Minibinder design against a Glomeraceae kinase-like domain-containing protein

Target sequence: MGMVNSHPNIIQFYGVTKLEGEINYSLVLEYADGGTLRKYLNDNTITFKWENQLKFAKEIASAISWLHVDKRIIHGDLHSKNILIHRHTIKLADFGRSYLQGSDSYTKACGVIPYMDPIFFNTAESYILTRKSDIYSLGIVFWELTSHSSPFDFETKNDLFEINQIKFDILNGMREDPIPDTNYKFVALYKKCWKYEPGERPNIHQVISELNSIDPIDSEKSNESNNFNSVTFSNVALQLNKGETTEKSDNEESDSPSCEDCDITSDKYQI

Starting binder sequence: MKIPDDVQVIKLKDPEPIKDPDVYDIAMILLSIFSRAKKDGKLEELAEKLGLSKETLEEIIKQLSENFKYR

A model of the two together, with the target as the first chain:
Amino acid sequence: MGMVNSHPNIIQFYGVTKLEGEINYSLVLEYADGGTLRKYLNDNTITFKWENQLKFAKEIASAISWLHVDKRIIHGDLHSKNILIHRHTIKLADFGRSYLQGSDSYTKACGVIPYMDPIFFNTAESYILTRKSDIYSLGIVFWELTSHSSPFDFETKNDLFEINQIKFDILNGMREDPIPDTNYKFVALYKKCWKYEPGERPNIHQVISELNSIDPIDSEKSNESNNFNSVTFSNVALQLNKGETTEKSDNEESDSPSCEDCDITSDKYQI
Amino acid sequence: MKIPDDVQVIKLKDPEPIKDPDVYDIAMILLSIFSRAKKDGKLEELAEKLGLSKETLEEIIKQLSENFKYR
């Protein structure tokens, strides 16, 4: 049976049409009435609290699971400007991008710096996108849901030097701090997602399992913040050592032309 | 053309700029994806998946780009 090629949390592109008497094309796609997640998080008039943050996290994870498991493909460009809102429901923008992933062995690493798998910043190796690359981006998005803020204040960075500094800081193990009183299990989850080593990151099944184990009722006081701060320091140091092994710190291609060659008309967002 | 409640239509190369900020964002995402496919040499493959000719998709990219040139 030919399966329906759709998912409730992925926005669909239906096609192109040309109205009678017009020269120009019209694009036909699934309706999304709420704009991007980034714009939604910036809107100070919207109340967006834990229950809905967890709901969105689960919906984004469900979309990624459908891509990874059912379609056996990698999104490769997950970030809050590629996530749309429709009727308070997540719609991940794919627009046929997932269909471009073929059997060719290497895809150049391009993307929005704070969400990119940092293994691509280390230039000694010809890395390709993997499912774990999407898991890293997912971890950043999960933090973004709780903070409402652009990771590393990226939305305000327009200078190439500032953007390259973020890239360098991430490669050296810098990550955003958890928002105080965030559910401890959720913090632990997204910190696992954004570990430097892909093998230490959960797969999408584990992400969904952990999300489903989290109480949707406000229980942010599940653990003490002092323990969390101690764990955060240890995890950062461990990630830095593992992701910055002597061989990797000798890489000269962390600023490789292929990554910087992703300059586009919208400067810091790829077009 | 059918226009169900769950479908939107974005007209390209309108003499007026795209005024709805949410439509603007979607159009930017579309342009990014299509332009990336062109840069990567995958445009014909993408066009086939979308039921289009390569030439049609190239024209769509051009029309999308023109919506953003003066802003």

All structures and binding effects described here were computed, and none was measured experimentally.

Step 1. Binder isoleucine 10 was changed to glutamate and glutamate 45 to aspartate. Ile10 had paired its backbone with the target's Leu27 and lain against Leu29, while Glu45 touched target Leu100. The pair was predicted to be harmful and was dropped. No reliable binding pose emerged, possibly because a charge at position 10 suited the neighboring leucines poorly.

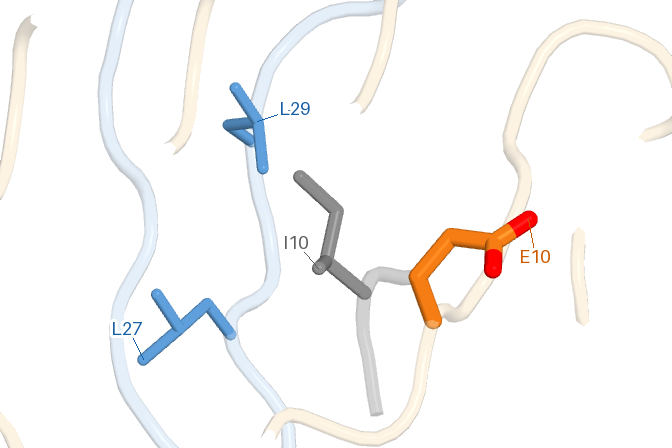
Isoleucine 10 to glutamate, overlaid on the parent's pose near target Leu27 and Leu29, with the old side chain gray, the new one orange and target residues blue. Dashes in these pictures mark polar contacts in a single prediction; the text counts only contacts that most of the models share.

Step 2. Arginine 36 became serine and lysine 42 became asparagine. Arg36 had touched the target's Cys110, close to the similarly charged Arg97, and Lys42 rested on target Leu100. The mutations were predicted to be harmless, and the parent sequence stayed. Ser36 only grazed Arg97 and Asn42 still reached Leu100, so reduced repulsion may have offset lost packing.

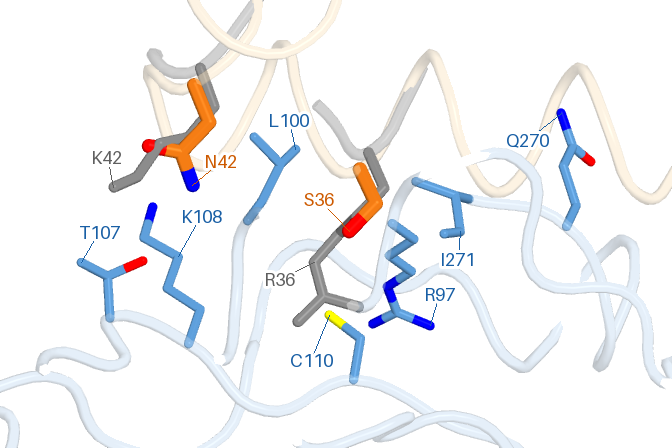
Arginine 36 to serine and lysine 42 to asparagine, with target Arg97, Leu100 and Cys110.

Step 3. Aspartate 6, whose backbone bonded to the target's Tyr31, became glutamate, and serine 35, which brushed target Ile271, became alanine. Predicted binding was essentially unchanged, and neither was kept. Glu6 retained the backbone bond and added a salt bridge to target Arg87, while Ala35 made no lasting contact. The bridge may have been too exposed to contribute much.

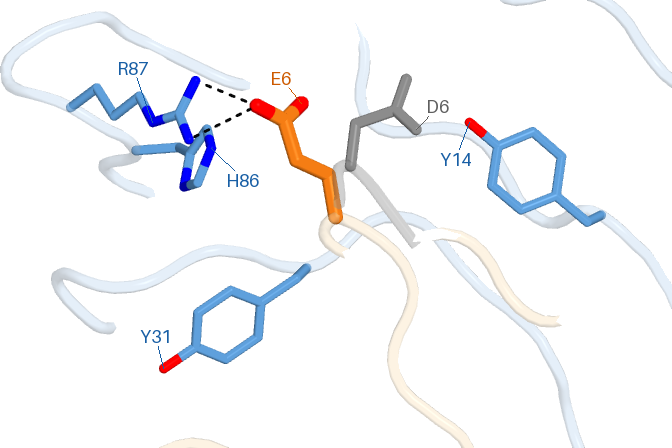
Aspartate 6 to glutamate, with target Tyr31 and Arg87.

Step 4. Glutamine 8 and leucine 50 both became methionine. Gln8 had lain against the target's Leu29 and Tyr31 and hydrogen-bonded to the backbones of Leu29 and Glu30; Leu50 touched target Phe13. This variant was predicted to be harmless and was not adopted. Both methionines preserved the packing, and losing the Glu30 bond brought no evident penalty, suggesting that it was dispensable.

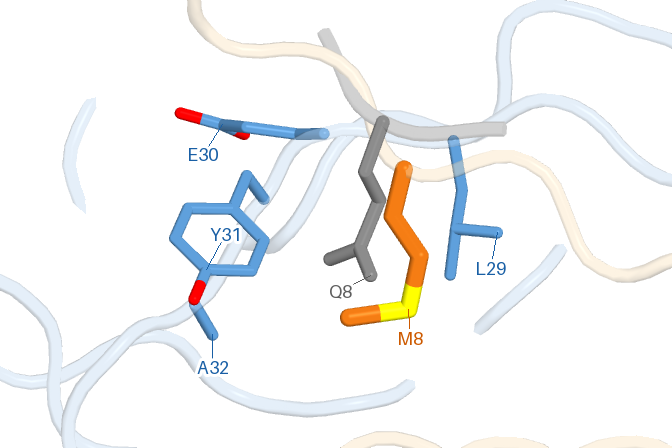
Glutamine 8 to methionine, with target Leu29, Glu30 and Tyr31.

Step 5. Glutamine 8, beside the target's Leu29 and Tyr31, became arginine. Aspartate 25, which touched target Thr36 and formed a salt bridge with Lys39, became glutamate. Together they were predicted to diminish binding and were discarded. The binder's placement became uncertain; either a charge on the hydrophobic patch or a longer acid at position 25 could have been responsible.

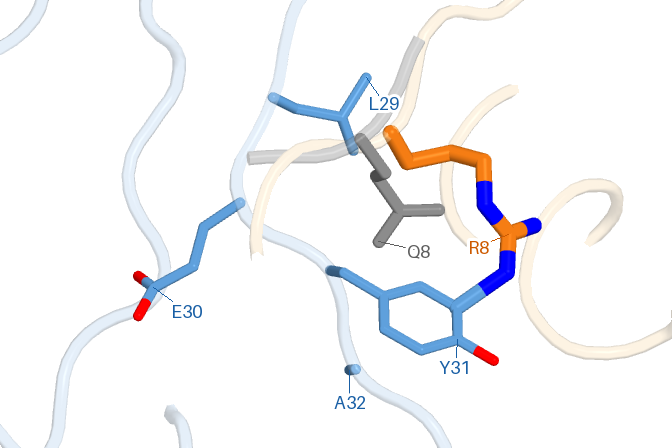
Glutamine 8 to arginine, with target Leu29, Glu30 and Tyr31.

Step 6. Lysine 11 and aspartate 22 both became asparagine. Lys11 had touched the target's Leu19, while Asp22 sat on target Gly35 and paired with Lys39. The mutations were predicted to be helpful and entered the parent sequence. Asn11 only skimmed target Tyr25 and Ser26. Asn22 stayed on Gly35 and traded its salt bridge for a hydrogen bond to the backbone of target Asp33. A neutral amide, which can donate hydrogen bonds, may have suited this loop better.

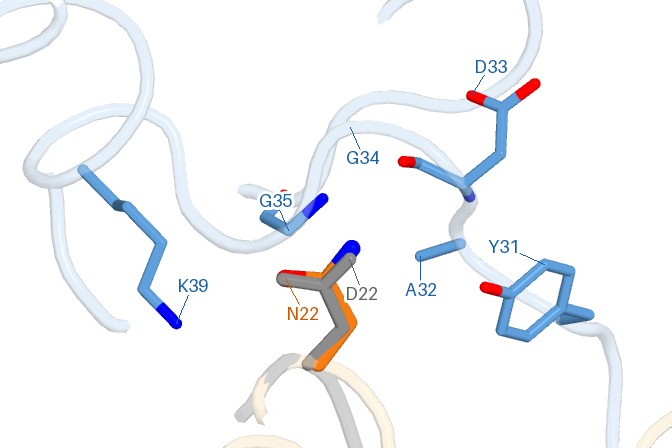
Aspartate 22 to asparagine, with target Asp33, Gly35 and Lys39.

Step 7. Valine 7, resting on the target's Tyr14, became glutamine, and asparagine 22, set against target Asp33 and Gly35, became tyrosine. The pair was predicted to diminish binding sharply and was rejected. No convincing complex formed. A bulky ring may not have fitted against the glycine-containing loop, although losing the valine could also have mattered.

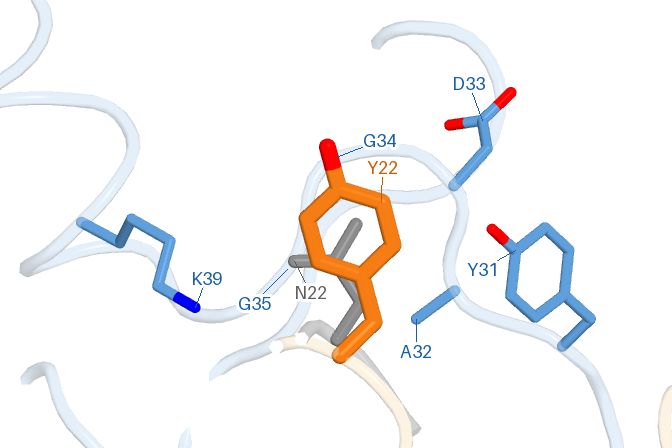
Asparagine 22 to tyrosine, overlaid on the parent's pose near target Asp33 and Gly35.

Step 8. Leucine 50, against the target's Phe13, became phenylalanine, and lysine 69, which had no persistent target contact, became glutamate. The combination was predicted to be harmful and was set aside. Phe50 reached both Phe13 and target Tyr99, while Glu69 remained uninvolved. Contacts of binder Ile33 and Leu46 shifted, hinting that the ring disturbed the helices, but the cause remained unclear.

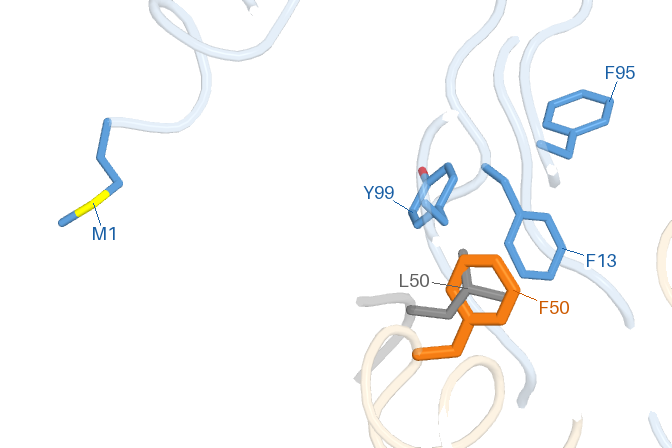
Leucine 50 to phenylalanine, with target Phe13 and Tyr99.

Step 9. Serine 32 became alanine and leucine 64 became methionine. Ser32 had hydrogen-bonded to the backbone of the target's Gln270 and touched Ile271; Leu64 lay on target Leu27. The mutations were predicted to be very harmful, so the parent sequence stood. The binder found no dependable pose. Alanine removed a hydroxyl and methionine reshaped a hydrophobic contact, but their effects could not be separated.

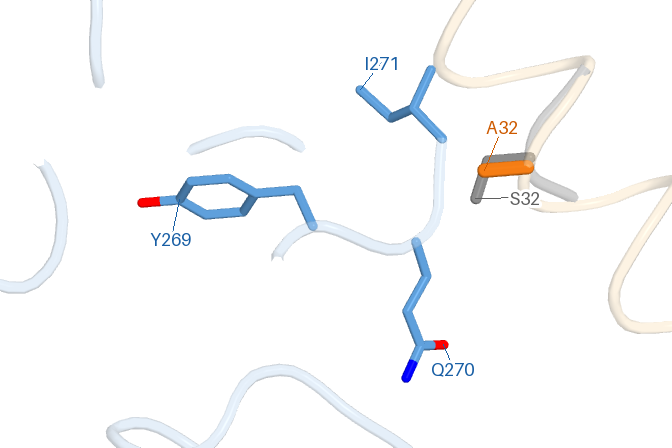
Serine 32 to alanine, overlaid on the parent's pose near target Gln270 and Ile271.

Step 10. Methionine 28, touching the target's Ile271, became lysine, and leucine 46, touching target Gly96 and Leu100, became methionine. These were predicted to be harmless and were not retained. Lys28 made only glancing contact with target Cys262, Asp263 and Thr265, as did Met46 with Phe95, Gly96 and Arg97. The original contacts therefore seemed to contribute little.

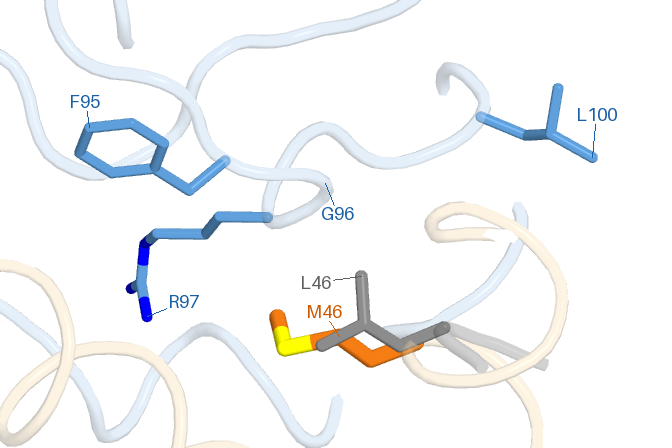
Leucine 46 to methionine, with target Phe95, Gly96, Arg97 and Leu100.

Step 11. Glutamine 8 became valine and isoleucine 10 became leucine. Both had lain against the target's Leu29, with Gln8 also reaching Tyr31 and the Glu30 backbone. The pair was predicted to boost binding and was carried forward. Backbone pairing survived, Val8 covered Leu29 and Tyr31 without the Glu30 bond, and Leu10 packed against target Leu27 instead. Together, these aliphatic side chains probably matched the hydrophobic strand more closely.

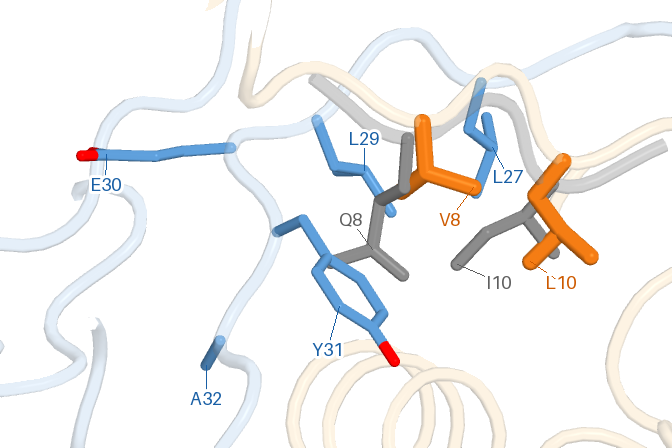
Glutamine 8 to valine and isoleucine 10 to leucine, with target Leu27, Leu29 and Tyr31.

Step 12. Valine 8, on the target's Leu29 and Tyr31, became leucine, and isoleucine 33, on target Phe95 and Arg97, became serine. The mutations were predicted to be helpful and joined the parent sequence. Leu8 kept the same partners, while Ser33 retained only Phe95. Binder Phe34 now reached Phe95 too, and binder Arg36 formed a salt bridge with target Asp77. Leucine may have filled its site better, or the small serine may have let the helix settle.

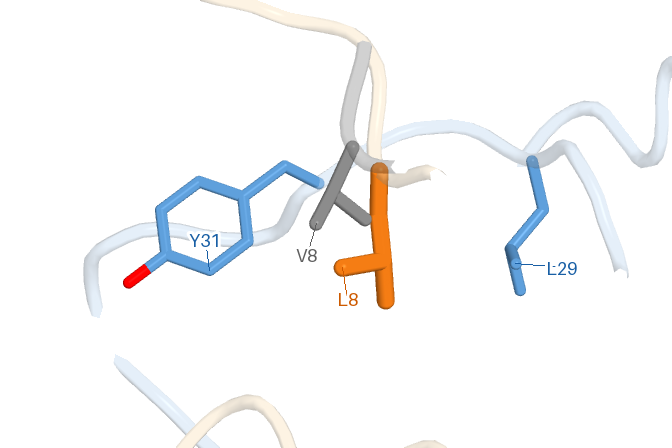
Valine 8 to leucine, with target Leu29 and Tyr31.

Step 13. Lysine 13, against the target's Asn24, became tyrosine, and serine 32, bonded to the backbone of target Gln270, became valine. The variant was predicted to be harmless, leaving the parent sequence in place. Tyr13 still touched Asn24 and Val32 leaned on Gln270. The serine hydroxyl thus appeared unnecessary here, casting doubt on its loss as the explanation for step 9.

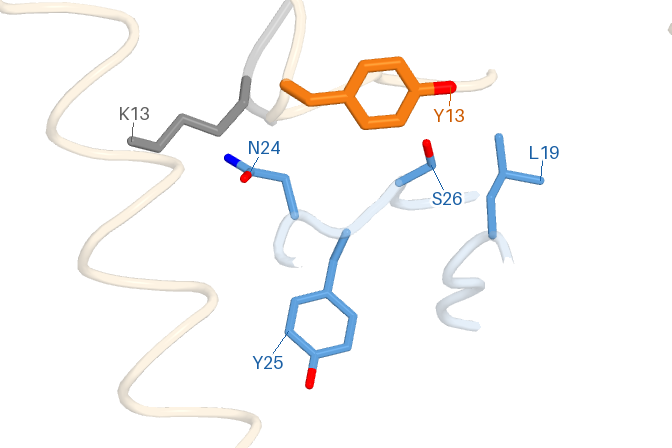
Lysine 13 to tyrosine, with target Asn24 and Tyr25.

Step 14. Lysine 13, still on the target's Asn24, became aspartate, and glutamate 48, without a regular target partner, became arginine. The pair was predicted to boost binding and was kept. Asp13 hydrogen-bonded to the backbones of target Ile23 and Asn24, and binder Asn11 and Leu12 gained bonds to the same loop. This network plausibly outweighed repulsion from target Glu22. Arg48 made no stable contact, though an indirect contribution remained possible.

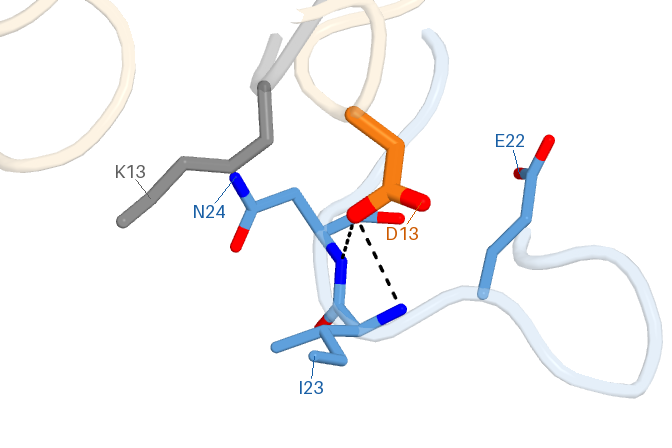
Lysine 13 to aspartate, with target Glu22, Ile23 and Asn24.

Step 15. Leucine 8, on the target's Leu29 and Tyr31, returned to valine, and serine 32, now only brushing target residues Tyr269 to Ile271, became arginine. This was predicted to be harmful and was abandoned. Val8 kept its partners and Arg32 bonded to target Asn82, but binder Val9 lost target Val28 and binder Asp40 lost its salt bridge to target Arg97. Less snug strand packing or crowding by arginine might have explained the decline.

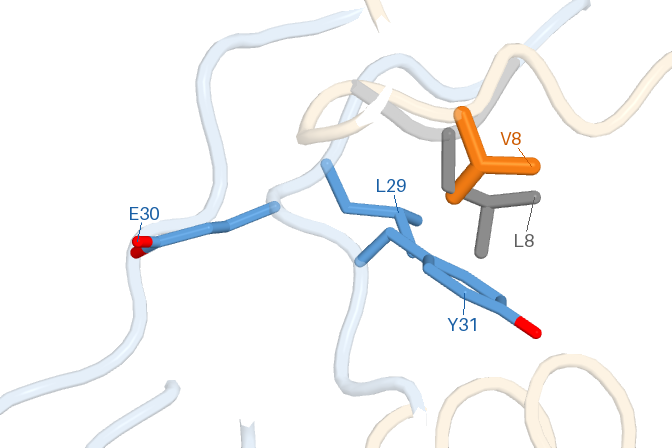
Leucine 8 to valine, with target Leu29, Glu30 and Tyr31.

Step 16. Aspartate 20, which grazed the target's Tyr31, became asparagine, and lysine 42, now on target Tyr99, became arginine. Both together were predicted to be harmless, and the parent sequence was unchanged. Each replacement kept its predecessor's contact, suggesting tolerant positions.

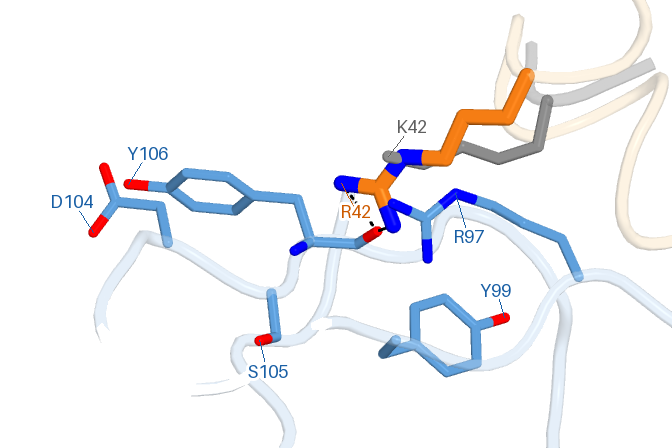
Lysine 42 to arginine, with target Arg97 and Tyr99.

Step 17. Leucine 10, against the target's Leu27, became tyrosine, and aspartate 13, bonded to the backbones of target Ile23 and Asn24, became glutamate. The pair was predicted to diminish binding and was not taken up. Tyr10 retained the Leu27 contacts, but Glu13 merely touched Asn24. Its extra methylene may have misplaced the carboxylate for backbone bonding, although the bulkier tyrosine could have shared the blame.

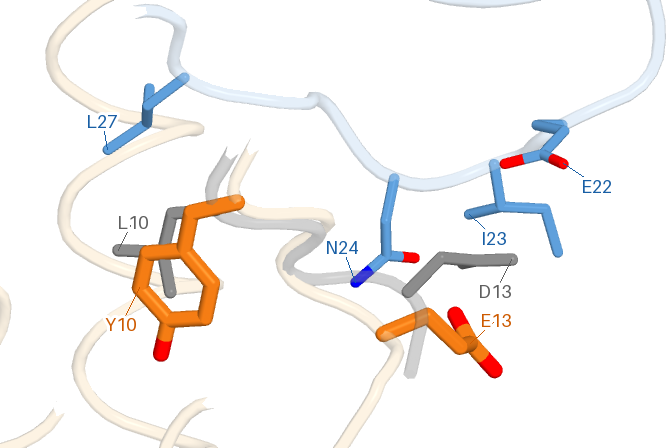
Aspartate 13 to glutamate and leucine 10 to tyrosine, with target Glu22, Ile23, Asn24 and Leu27.

The best design came from step 14 and carried Leu8, Leu10, Asn11, Asp13, Asn22, Ser33 and Arg48. Its interface was modelled confidently, and it was predicted to bind far better than the starting binder.

Final binder sequence: MKIPDDVLVLNLDDPEPIKDPNVYDIAMILLSSFSRAKKDGKLEELARKLGLSKETLEEIIKQLSENFKYR

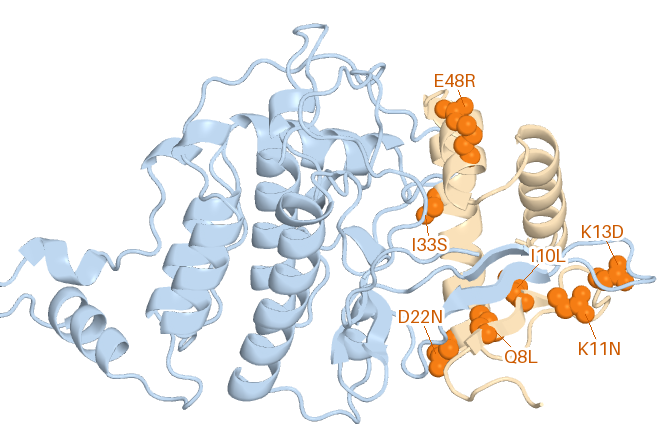
The final complex, with the target pale blue, the binder pale orange and side chains differing from the start as orange spheres.

Overall, the predictions favored backbone pairing of binder residues 6, 8, 10 and 12 with the target's Tyr31, Leu29, Leu27 and Tyr25, with leucines at 8 and 10. They also favored short polar side chains beside target loops: Asp13 at Ile23 and Asn24, and Asn22 at Asp33 and Gly35. Hydrophobic binder residues 26, 29, 30, 50, 60 and 64 covered the target surface around Phe13, Leu27, Leu29 and Phe95, with a small serine at 33. Binder Asp25, Arg36 and Asp40 supplied charges complementary to target Lys39, Asp77 and Arg97.

The predictions argued against charges at binder positions 8 and 10, aromatic rings at 10, 22 and 50, longer acids at 13 and 25, arginine at 32, and Ala32 combined with Met64. Because every step changed two residues, these preferences remained inferences from pairs.